Side-chain replacements in a minibinder against Hfq

The target is the bacterial RNA-binding protein Hfq: MTKVVNNLQDIFLNGARKNRIPVTIYLTNGFQLKGFVKGFDNFTVILDSDGKQMMIYKHAISTINPAKPLLFVQNPNGDDYKDKE

We start from this 94-residue minibinder: SILVAKKLFTVHAKKGGSVNVEVNIEVEKGRIPMLVISLDVKKLKKKDWRRVRRRIVRRIKRFFRDEVGVDPDKYEEMLKRGIALMLADADDNQ

This is the structural model for those sequences.
Amino acid sequence: MTKVVNNLQDIFLNGARKNRIPVTIYLTNGFQLKGFVKGFDNFTVILDSDGKQMMIYKHAISTINPAKPLLFVQNPNGDDYKDKE
Amino acid sequence: SILVAKKLFTVHAKKGGSVNVEVNIEVEKGRIPMLVISLDVKKLKKKDWRRVRRRIVRRIKRFFRDEVGVDPDKYEEMLKRGIALMLADADDNQ
């Protein structure tokens, strides 16, 4: 489940989800979780890590690091890893 | 200075599917708890989702209350929503 949001973290999460960009989520305790964002709401992020579904409490997220630049990622033409249609 | 707790359990659906659940929580005074919940969903049918979700949430709340000392009601709505999302995502992967 994904909602329309106005803050940068949620804009980033939605972009990573839609574009299927792998992320590393760093928690405030230094723990690292890697996978694909499948959904999020006001309090949680759902991550698919090797077929396991993980729910991460958003307030414990320190940093989310994409495997490739997300803020400038466009869907030009003929991209072979995703298409928003 | 930090309480680290982990709980592993399985919920079996009436029709043979199951969900392996791992709950990791770390509590340090003055800080927001770290909470990560993992589900490994095995052939769970949609008609069992509500019952399985209820059982998972109940078991996690019991773990919070009895073994961690965290107020289980504080996280109940978050748990219900998060488990539902995880089950739906697992269905897409089946």

Every structure and binding effect here is a computational prediction, not a measurement.

1. The first design combines two replacements in the binder, L39Y and N93S, and ranks far worse than the start. Originally, L39 in the binder's third strand makes a backbone hydrogen bond with target Q53, and N93 in its second helix hydrogen-bonds to target D48. With both changed, the binder cannot be placed reliably on Hfq, and we cannot tell which replacement is responsible. We keep the starting design.

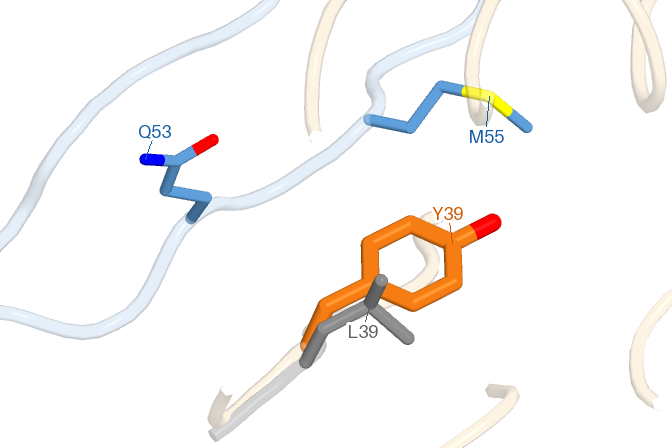
Binder replacement L39Y near target Q53 and M55, with the old side chain in gray, the new one in orange and target residues in blue. Each close-up shows one of several predicted models, with close polar atoms joined by dashes; the text goes by what most predictions agree on, which may be fewer bonds.

2. Next come I32L and S38I, a pair predicted to improve binding. In a binder loop, I32 rests against target Y57 and H59; leucine keeps only H59, while the neighboring binder P33 picks up Y57. On the third strand, S38 hardly reaches target Q53 and M54, whereas isoleucine packs against target K52 and M54. A larger nonpolar side chain plausibly suits methionine and the hydrocarbon stem of lysine, though neither replacement can be credited alone. Both are carried forward.

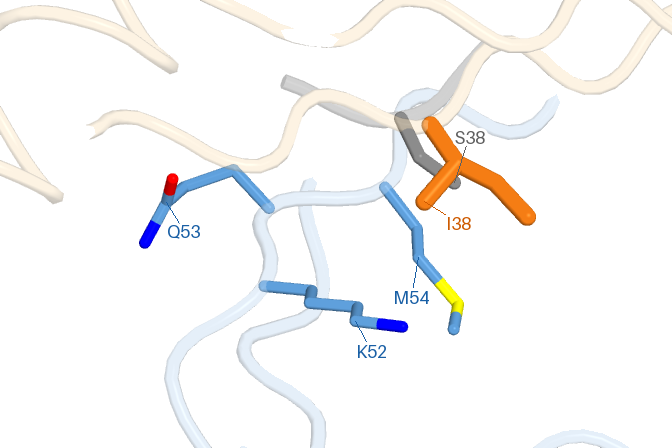
Binder replacement S38I beside target K52, Q53 and M54.

3. E26I, in the binder's second strand, is predicted to be severely damaging relative to the best design so far. The glutamate lies against target N29 and hydrogen-bonds to it. An isoleucine side chain cannot make that bond, which may be part of the problem, but the new complex is too uncertain to interpret. E26 stays.

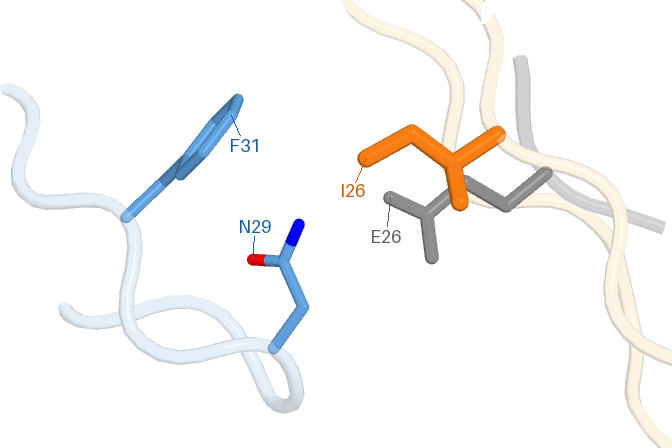
Binder replacement E26I with target N29 and F31.

4. With M34Q, on the third strand, the design ranks worse. Methionine touches target A60; glutamine keeps that contact and adds a hydrogen bond to target T28. An extra hydrogen bond need not be a net gain, because a polar group must give up water to form it. This spot probably prefers nonpolar packing, and we retain methionine.

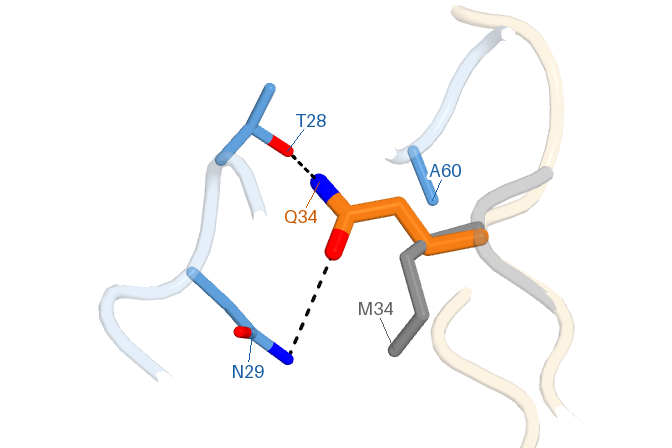
Binder replacement M34Q near target T28, N29 and A60.

5. Moving to the second helix, L85M is predicted to be helpful. Leucine packs against target I46, and methionine holds that contact while also reaching target D41. Its longer, unbranched side chain may follow this surface more easily without giving up nonpolar character. This becomes the best design so far.

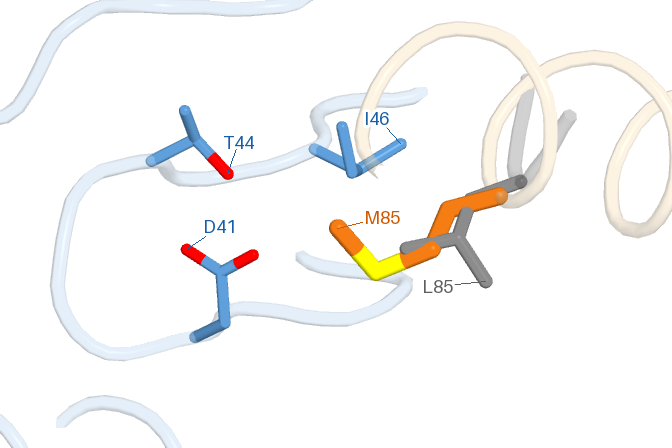
Binder replacement L85M with target D41, T44 and I46.

6. In the same helix, L79V is predicted to be advantageous. Both leucine and valine only graze target M55, so their own contacts do not explain the result. Elsewhere, however, binder L35 now packs against M55. Perhaps the smaller residue lets the binder's helix and strand settle a little differently on the target. We carry V79 forward.

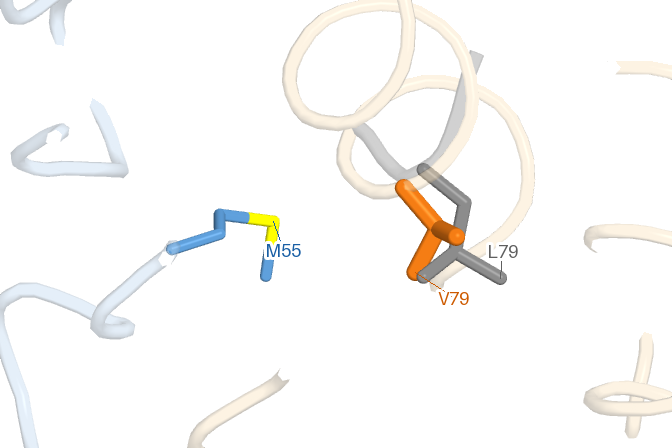
Binder replacement L79V and target M55.

7. Back on the third strand, M34T ranks worse than the best design so far. Both residues touch target A60, so the contacts offer no clear cause. Threonine, like glutamine, is more polar than methionine, and the two results together suggest a preference for a nonpolar side chain here. M34 remains.

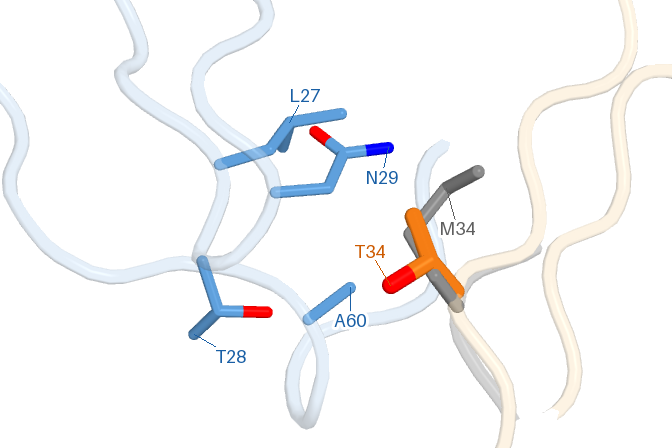
Binder replacement M34T among target L27, T28, N29 and A60.

8. V36I is predicted to impair binding greatly. From the third strand, valine packs against target L33 and I56. Isoleucine keeps I56 but trades L33 for target L27, and binder M34 gains a contact with target N29. The side chain grows by just one carbon, so the likely lesson is that this hydrophobic patch demands a particular shape. We stay with valine.

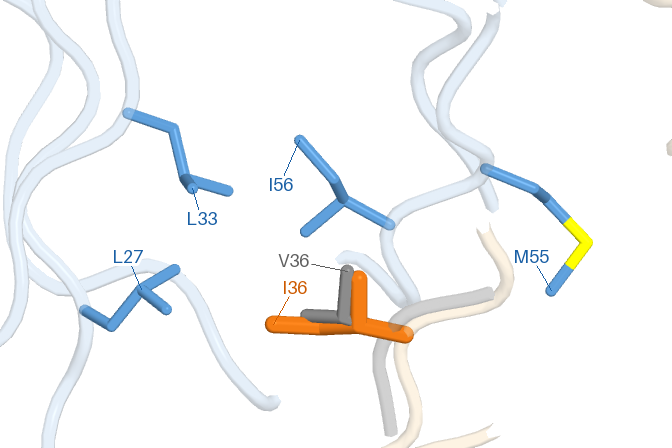
Binder replacement V36I with target L27, L33, M55 and I56.

9. The design pairing V36M with I38V ranks worse. Methionine at binder position 36 keeps target L33 but loses target I56, while valine at 38 touches target K52 and M54 just as isoleucine does. The lost contact points toward position 36, where only valine has reached both L33 and I56, but the two effects cannot be separated. Neither replacement is kept.

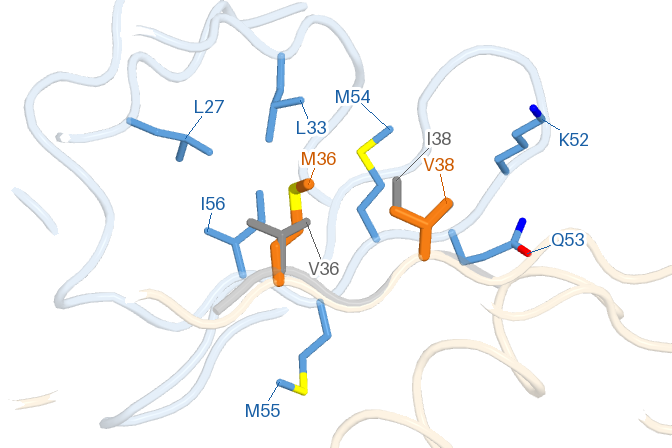
Binder replacements V36M and I38V with target L27, L33 and K52 through I56.

10. E26Q is predicted to be very harmful. Glutamate packs against target N29 and hydrogen-bonds to it, whereas glutamine makes only glancing contact. The two side chains are nearly the same size, but glutamine is neutral. Taken with E26I, this suggests that the charged carboxylate, a strong hydrogen-bond acceptor, is what matters here. We keep E26.

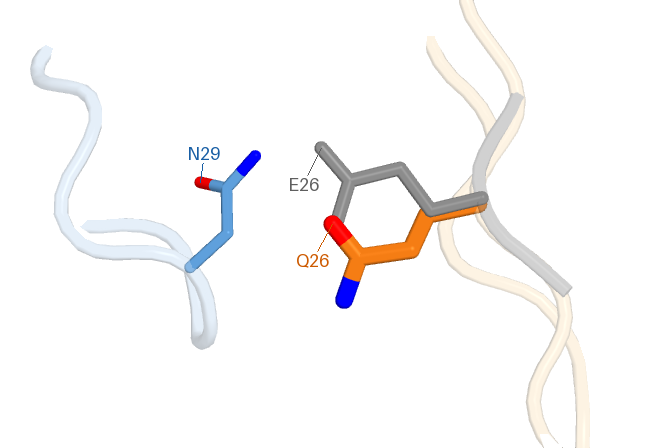
Binder replacement E26Q beside target N29.

11. With L39N, the design ranks far worse. Leucine's link to target Q53 is a hydrogen bond between backbones, which asparagine could in principle also make, yet no dependable bound arrangement emerges. The nonpolar side chain may help hold the binder's strand in position, though the interface contacts do not show this. Leucine stays.

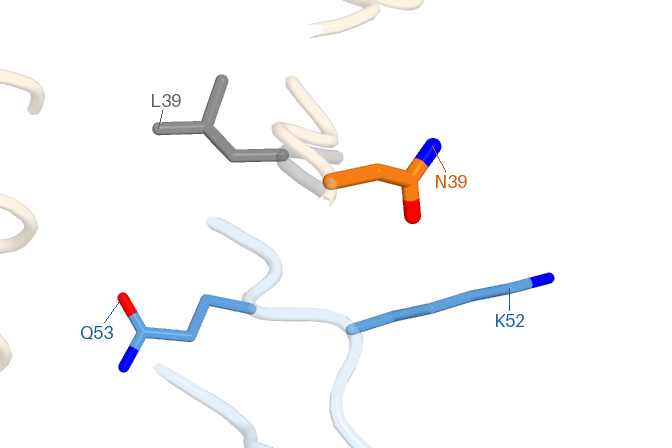
Binder replacement L39N near target K52 and Q53.

12. At the same position, L39A is predicted to be damaging. The backbone bond to target Q53 survives, but binder Y75 loses its contact with target Y57, and binder N93 loses its hydrogen bond to target D48. Both losses are in the second helix, hinting that leucine's bulk supports the arrangement of the binder beyond its own strand. The best design so far is unchanged.

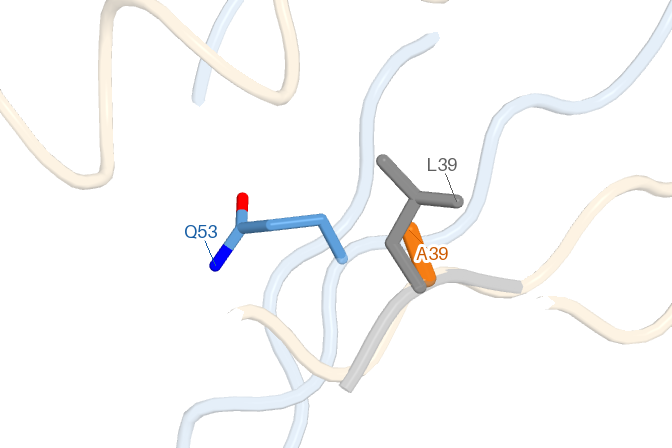
Binder replacement L39A and target Q53.

13. L35Y, also on the third strand, ranks much worse. Leucine lies against target M55 and Y57 and makes a backbone hydrogen bond with Y57. Tyrosine preserves both interactions with Y57 but gives up M55. In addition, binder P33, M78 and A90 lose their respective contacts with target Y57, T44 and Q53. The large, rigid ring probably fits poorly and shifts the surrounding interface, and we retain L35.

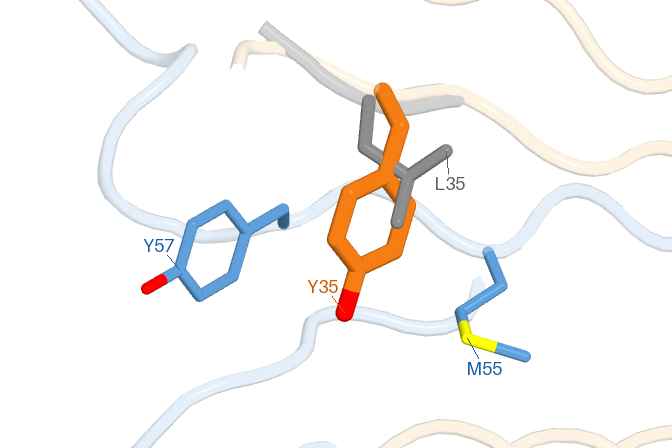
Binder replacement L35Y with target M55 and Y57.

14. L39T is predicted to impair binding severely. The backbone bond to target Q53 persists, and binder M85 gains a contact with target F40. However, binder D40 no longer packs against target K52, and binder D89 loses its salt bridge to target K38 and its packing against Q53. Since alanine, the smallest residue tried here, costs less than threonine or asparagine, lost bulk cannot be the whole story; polarity seems unwelcome too. L39 is kept.

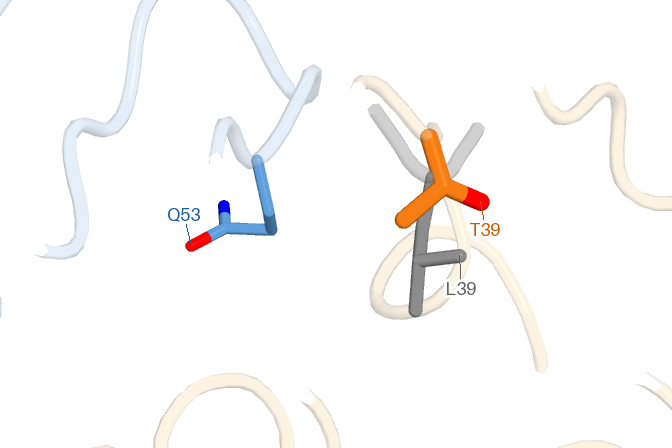
Binder replacement L39T beside target Q53.

15. In the second helix, R81Q is predicted to be highly damaging. Arginine forms a salt bridge with target D41, while the shorter, neutral glutamine scarcely reaches that residue. Losing both the reach and the complementary charge is the simplest explanation, and arginine stays.

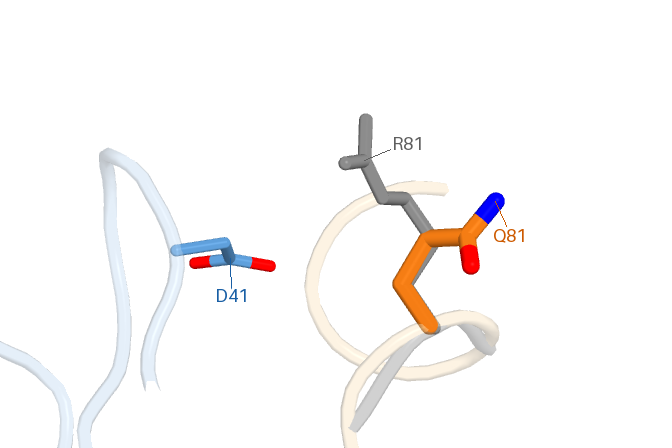
Binder replacement R81Q and target D41.

16. Further along that helix, D89S ranks better. Aspartate packs against target K38 and Q53, forming a salt bridge with the first and a hydrogen bond with the second, but it also sits near the negatively charged target D48. Serine keeps the K38 packing and the Q53 hydrogen bond without carrying a charge. Relief from repulsion apparently outweighs the lost salt bridge and Q53 packing, so a charged residue should be judged against all its neighbors. We keep S89.

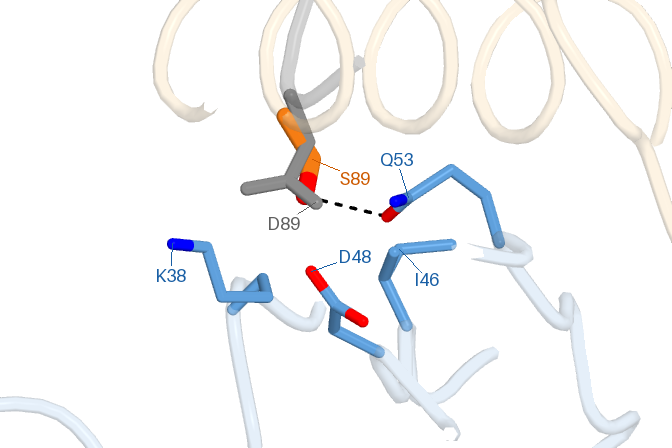
Binder replacement D89S among target K38, I46, D48 and Q53.

The best design overall is design 16, which carries I32L, S38I, L79V, L85M and D89S. It ranks far better than the start, and its interface is predicted with confidence.

Its sequence is: SILVAKKLFTVHAKKGGSVNVEVNIEVEKGRLPMLVIILDVKKLKKKDWRRVRRRIVRRIKRFFRDEVGVDPDKYEEMVKRGIAMMLASADDNQ

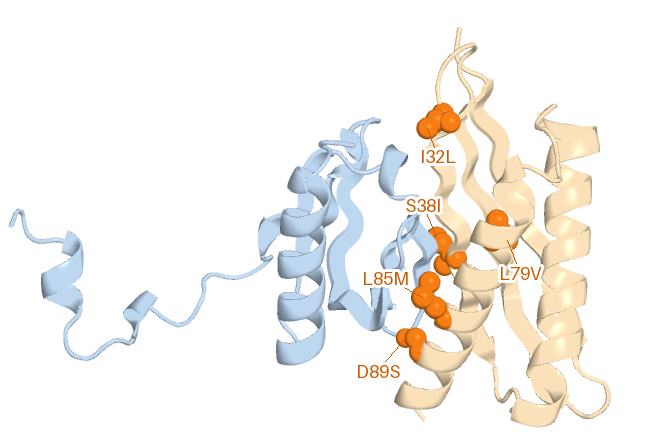
The whole final complex, with Hfq in pale blue, the binder in pale orange and the side chains that differ from the start as orange spheres.

So what does Hfq want from a binder? The predictions favor a strand whose backbone pairs with the target's, joining binder positions 35, 37 and 39 to target Y57, M55 and Q53. Along this strand they favor nonpolar side chains of the appropriate shape: methionine at 34 against target A60, leucine at 35 against target M55 and Y57, valine at 36 against target L33 and I56, and leucine at 39. Isoleucine at 38, against target K52 and M54, is favored together with leucine at 32, against target H59.

The binder's second helix supplies further packing through Y75, M78 and M86, which are not varied here, and the predictions prefer methionine at 85 and valine at 79. Among polar contacts, they favor glutamate at 26 for target N29, arginine at 81 for target D41, and a small, neutral hydrogen-bonding residue at 89 for target Q53. They argue against polar residues at binder positions 34 and 39, shrinking 39, enlarging 35 or 36, removing the charge at 26 or 81, and placing a negative charge beside target D48.